The target was a strictosidine synthase conserved region domain-containing protein from the BOP clade.

Target sequence: WGLVGGTGLLGIAPSADGAVLVCDADKGLLKLEENGRVTLLASAVEDSTIRFADAAIEASDGTVYFSDASTRFNFDNWFLDFLEYRFTGRLLKYDPCTGKASVVLDSLGFANGVALSPDEAFVVVCETMRFRCLRVWLKGDNAGQAEIFVDNLPGNPDNVRLGSDGHFWIALLPVH

Starting minibinder: EPFDHVRRAVQFLIAVGFIKEDPELEWDPDDDDDDEVLYLTFYDGRDPDGRRFVVVVYYRDGQLRAELVN

Structure prediction before any mutation:
Amino acid sequence: WGLVGGTGLLGIAPSADGAVLVCDADKGLLKLEENGRVTLLASAVEDSTIRFADAAIEASDGTVYFSDASTRFNFDNWFLDFLEYRFTGRLLKYDPCTGKASVVLDSLGFANGVALSPDEAFVVVCETMRFRCLRVWLKGDNAGQAEIFVDNLPGNPDNVRLGSDGHFWIALLPVH
Amino acid sequence: EPFDHVRRAVQFLIAVGFIKEDPELEWDPDDDDDDEVLYLTFYDGRDPDGRRFVVVVYYRDGQLRAELVN
Repeated sequence: WGLVGGTGLLGIAPSADGAVLVCDADKGLLKLEENGRVTLLASAVEDSTIRFADAAIEASDGTVYFSDASTRFNFDNWFLDFLEYRFTGRLLKYDPCTGKASVVLDSLGFANGVALSPDEAFVVVCETMRFRCLRVWLKGDNAGQAEIFVDNLPGNPDNVRLGSDGHFWIALLPVH
Repeated sequence: EPFDHVRRAVQFLIAVGFIKEDPELEWDPDDDDDDEVLYLTFYDGRDPDGRRFVVVVYYRDGQLRAELVN
């Protein structure tokens, strides 16, 4: 289980040019190229350290949207975020032209899975604590607005991806 | 209800295998702060020796805090 597995590498996503994006719980957002070169893309937003990079997806223009599960607790102390129950997770974006990360959405209850719509009109981020996923519009008159994408899920959402059928698939953690 | 979220959080921690059983709960009624303090004693489900750890949950300035206790 990637969310609570504990190997240090959490999310892996394809990048252009045969590279791979890696969410490293200790370092932040990494890029691994085919030649083996590893580049740290983002470790902070201004002075705010990225403590818990979890999932990522690259848009067609090279922008990377990625989650920072908590700004209070790192991977080793993840469980404290659920006991503290303050919403400090973030959806971030990395701009390859400037080499900087910025906040797309804050105050998330353990920001986890991230996915893009087929037309890239919006990005989805899931809140594991809150049994829901939000969407943030990227294009059109509503660009920048966030709203509930799906709520009242029957389990804690861990991951979300766009399927080949055009539907979103949300992985839920076990409910016992 | 203060700390209502704790039950759901504990259920999740058990469901993912982080702990094996409900924690022992202890309230501190003699706290000089205005807010109640809850101590949770967990037994680490991933530790073969079953070592315990303690988390304190409390309010400070109207905000929840959770901390490991030494």

Every structure and outcome here came from a computational prediction, with no experimental confirmation.

The first trial was p.Leu13Lys + p.Ala15Val + p.Leu64Asn. In the binder's first helix, Leu13 rested against target Trp78 and Phe79, and Ala15 grazed target Pro174; on its fourth strand, Leu64 met target Glu84. By the model's reckoning, the variant bound far more weakly than the starting design, which remained the running best. No reliable complex emerged, possibly because lysine brought a charge into an aromatic patch.

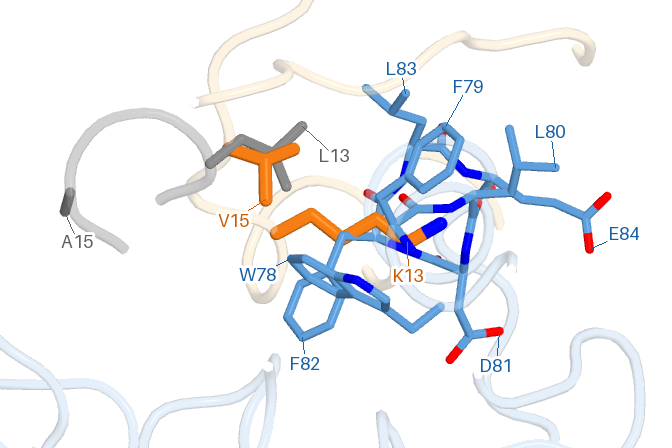
p.Leu13Lys + p.Ala15Val overlaid on the earlier pose near target Trp78 through Glu84, with old side chains gray, new ones orange and target residues blue. The close-ups each come from a single predicted structure, whose polar contacts are dashed; the text counts only contacts that most of the models share.

Next came p.His5Ile + p.Leu13Ile + p.Ala66Tyr. Binder His5, in the same helix as Leu13, touched target Tyr85 and hydrogen-bonded to the target's Leu83 backbone. Ala66, on the binder's fourth strand, nestled against target Leu83 and Glu84. Judged against the running best, predicted binding was greatly diminished. The binder's placement was uncertain, but a lost hydrogen bond or crowding by tyrosine could have been responsible.

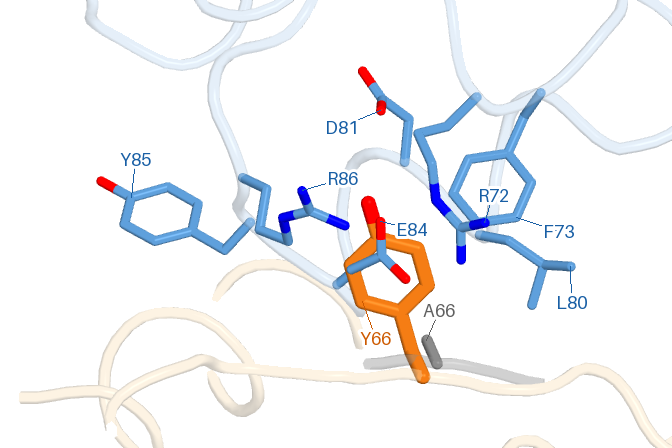
p.Ala66Tyr overlaid on the earlier pose near target Leu80, Glu84 and Tyr85.

The trial p.Phe42Ala + p.Phe53Val + p.Leu64Ala shrank binder strand residues that contacted target Leu83, Phe79 and Glu84, respectively. The prediction classed it as strongly affinity-reducing. There was no dependable interface to inspect, though removing so much nonpolar bulk may have undermined both the contact surface and the fold.

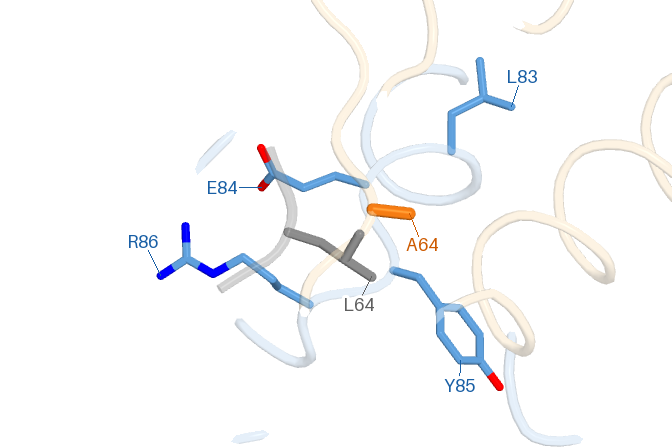
p.Leu64Ala overlaid on the earlier pose near target Leu83 through Arg86.

In p.Leu13Phe + p.Phe53Ile, both original residues touched target Phe79. With the running best as the baseline, the pair raised predicted affinity and was carried forward. Binder Phe13 reached target Trp78, Phe79, Phe82 and Leu83, while Ile53 kept its predecessor's contact. Binder Val6 gained target Leu83, which binder Phe42 lost. The new ring probably filled the hydrophobic patch better, although neither mutation was tested alone.

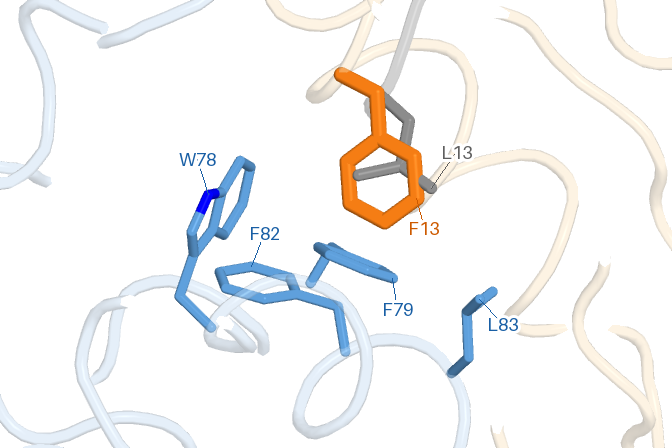
p.Leu13Phe with target Trp78, Phe79, Phe82 and Leu83.

Then came p.Ile14Lys + p.Leu68Ile. The binder's helical Ile14 had no steady target partner, while Leu68, on the fourth strand, leaned on target Phe79. The modelled interface was plausibly as stable as before, so the running best stood. Binder Ile68 added target Leu80 to no evident benefit, and Lys14 stayed clear of the interface.

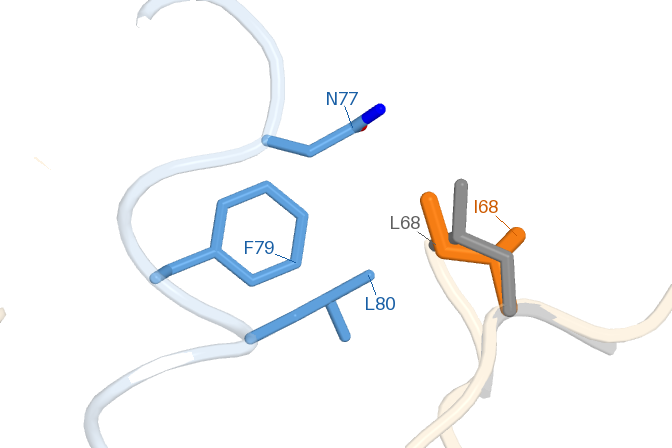
p.Leu68Ile with target Asn77, Phe79 and Leu80.

The trial p.Asp33Thr + p.Arg46Tyr + p.Leu64Phe changed the binder's periphery. In the loops, Asp33 made no lasting contact and Arg46 brushed target Trp78; binder Leu64 now only skimmed target Glu84 through Arg86. The model rated the variant about as good a binder as the running best, and it was set aside. Binder Phe64 settled against target Glu84 and binder Arg8 hydrogen-bonded to target Tyr85, but these contacts apparently added little.

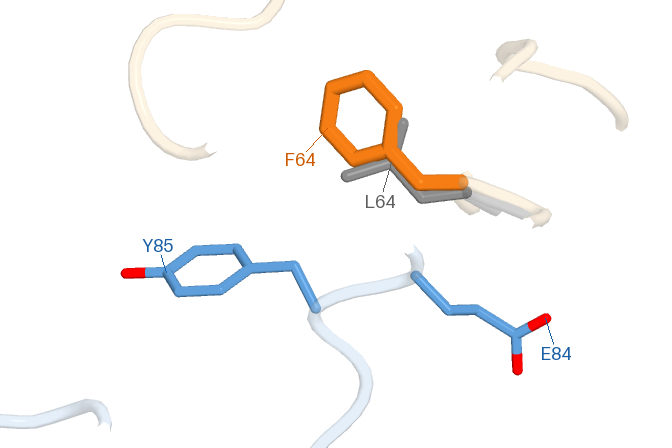
p.Leu64Phe with target Glu84 and Tyr85.

With p.Phe12His + p.Ile53Leu, the changes were more central. The binder's helical Phe12 lay among target Leu3, Trp78, Phe82, Thr128, Asn156 and Leu173, and its Ile53 touched target Phe79. Against the running best, the pair conferred no clear change in predicted binding and was not kept. Binder His12 lost target Leu3 and Thr128 but hydrogen-bonded to Asn156, perhaps an even trade. Binder Leu53 retained target Phe79.

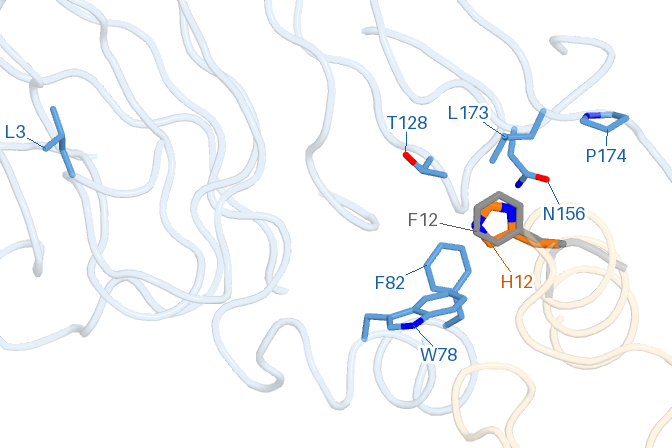
p.Phe12His with target Trp78, Phe82, Asn156 and Leu173.

The trial p.Ala9Arg + p.Ala66Leu enlarged two binder alanines. Helical Ala9 faced target Phe82, and Ala66 shared a backbone hydrogen bond with target Glu84. The computed verdict was sharply affinity-reducing. The model found no convincing placement, suggesting that at least one site lacked room for a long side chain.

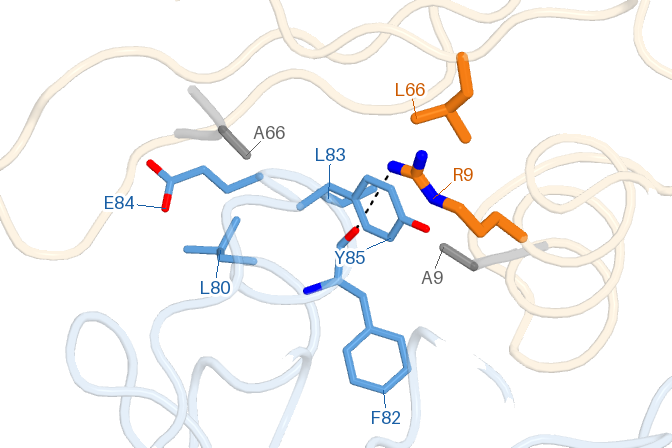
p.Ala9Arg + p.Ala66Leu with target Phe82, Leu83 and Glu84.

In the binder's loops, p.Arg46Phe + p.Gly50Arg replaced an arginine that grazed target Trp78 and a glycine with no regular target contact. Predicted affinity stayed near baseline, leaving the running best in place. Binder Phe46 also only grazed that tryptophan and Arg50 found no partner, so both probably sat too far out to matter.

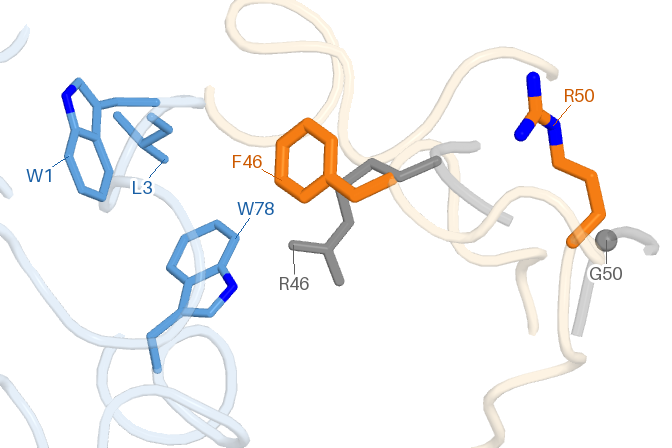
p.Arg46Phe + p.Gly50Arg with target Trp1, Leu3 and Trp78.

On the binder's strands, p.Val57Thr + p.Gln63Glu altered a valine that lightly touched target Leu83 and a glutamine hydrogen-bonded to target Arg86. The computed interface seemed about as stable as before, and neither mutation was retained. Binder Glu63 formed a salt bridge with that arginine, but binder Ile53 and Val55 lost hydrophobic contacts as Leu40 and Val54 gained some. These shifts may have cancelled out.

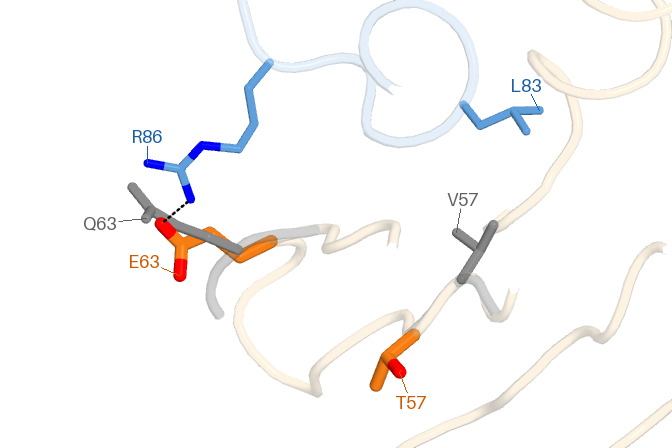
p.Val57Thr + p.Gln63Glu with target Leu83 and Arg86.

Next was p.Val6Ala + p.Arg65Gln. The binder's helical Val6 pressed on target Leu83, while its fourth-strand Arg65 sat near the like charges of target Arg72 and Arg86. By the model's reckoning, this was a weaker binder than the running best. Binder Ala6 scarcely reached the leucine, and Gln65 made only glancing contacts. Lost packing may have outweighed any relief from repulsion.

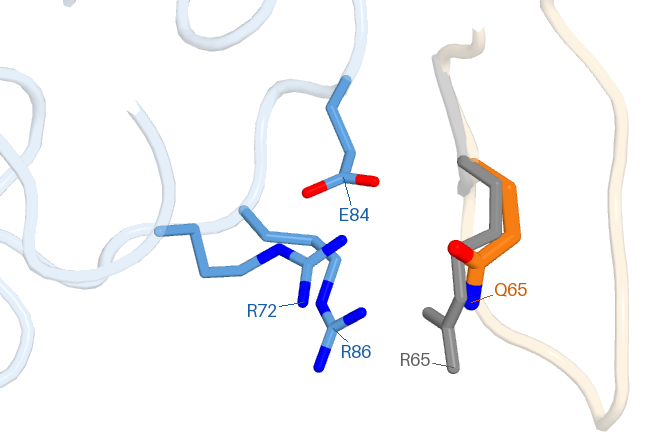
p.Arg65Gln with target Arg72, Glu84 and Arg86.

The trial p.Phe12Val + p.Arg46Tyr + p.Arg65Thr replaced that same arginine, along with the ring beside target Trp78 and Phe82 and the loop residue skimming Trp78. Judged against the running best, it improved predicted binding, and all three mutations were carried forward. Binder Thr65 and the Leu64 backbone both hydrogen-bonded to target Arg86. Binder Val12 kept target Trp78, Phe82, Asn156 and Leu173, while binder Tyr46 had no stable partner. Exchanging repulsion for hydrogen bonds plausibly helped, though no mutation's share was isolated.

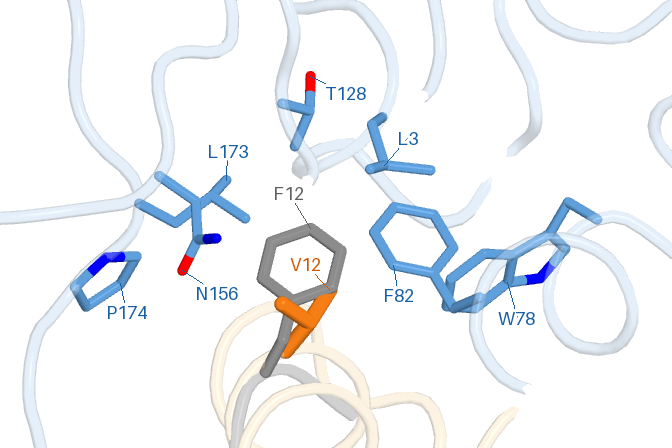
p.Phe12Val with target Trp78, Phe82, Asn156 and Leu173.

Then came p.Ile14Lys + p.Tyr46Phe + p.Leu68Ile. Binder Ile14 now contacted target His176, Tyr46 was unengaged, and Leu68 still met target Phe79. The model classed the variant as severely affinity-reducing and gave no trustworthy complex. All three new residues had been tolerated earlier, so context seemed to matter. Perhaps position 14, now at the interface, no longer suited a charge, but the contacts did not settle it.

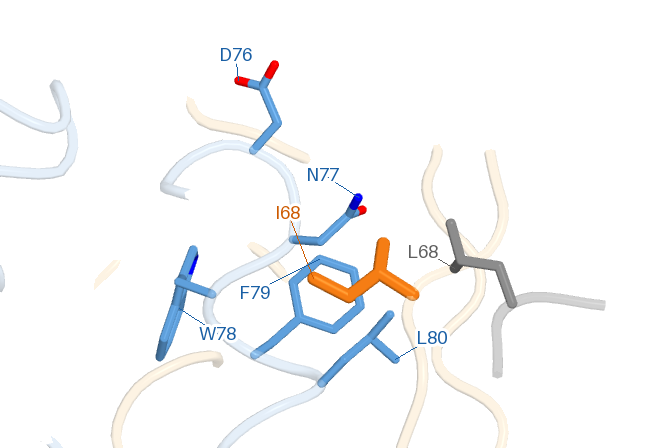
p.Leu68Ile overlaid on the earlier pose near target Asp76 through Leu80.

The trial p.Ala9Leu + p.Phe18Tyr + p.Leu68Tyr changed binder residues facing the target's aromatics: Ala9 touched Phe82, loop residue Phe18 touched Trp78 and Phe79, and Leu68 touched Phe79. Relative to the running best, it lowered expected affinity dramatically. The binding arrangement was unresolved; crowding at position 9 or hydroxyl groups in a greasy patch were possible causes.

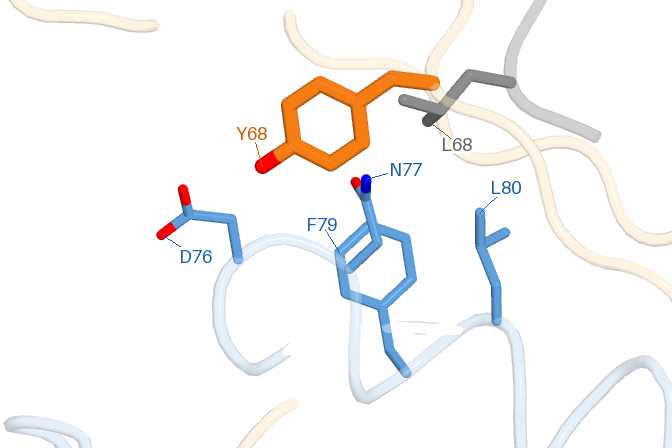
p.Leu68Tyr overlaid on the earlier pose near target Asn77, Phe79 and Leu80.

In p.His5Leu + p.Ala15Gly + p.Phe42Tyr, the original binder residues engaged the target's Leu83 backbone, Pro174 and Phe79, respectively. The predicted interface was plausibly far less stable, and the binder could not be placed with confidence. Leucine could not supply histidine's hydrogen bond, glycine may have loosened the helix, and tyrosine may have buried a polar group.

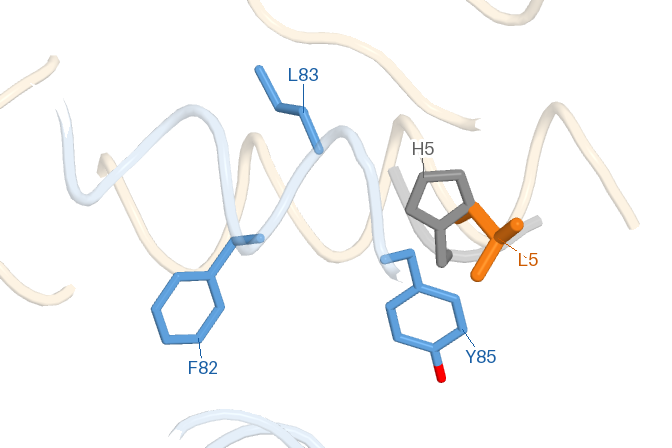
p.His5Leu overlaid on the earlier pose near target Phe82, Leu83 and Tyr85.

The overall best design carried p.Phe12Val + p.Leu13Phe + p.Arg46Tyr + p.Phe53Ile + p.Arg65Thr. It had a confidently modelled interface and was predicted to bind far better than the starting design.

Final sequence: EPFDHVRRAVQVFIAVGFIKEDPELEWDPDDDDDDEVLYLTFYDGYDPDGRRIVVVVYYRDGQLTAELVN

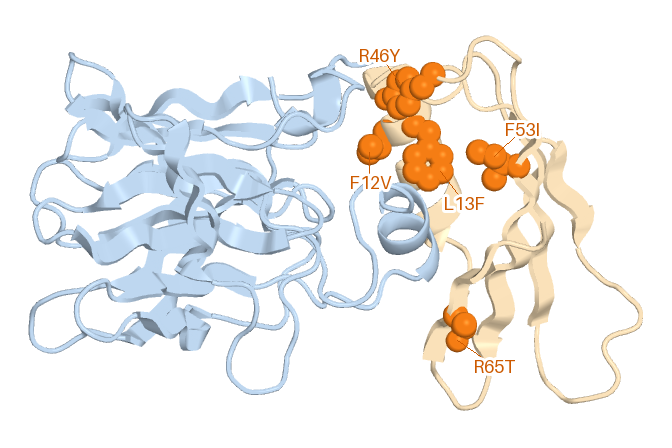
The final complex, with the target pale blue, the binder pale orange and side chains that differ from the start as orange spheres.

The predictions favored a hydrophobic surface around target Trp78, Phe79, Phe82 and Leu83. The binder supplied it with phenylalanines at 13, 18 and 42 and aliphatic side chains at 6, 12, 16, 53, 55 and 68, though position 12 also accepted rings. At the edge, they favored hydrogen bonds from binder His5 to the target backbone and from binder positions 63 to 65 to target Arg86, with uncharged threonine at 65.

The changes to avoid on the binder appeared to be enlarging Ala9 or Ala66, replacing His5, trimming Val6, hollowing out the strands, and putting charges or hydroxyls against the target's aromatic patch. Each of these was inferred from mutations made in combination.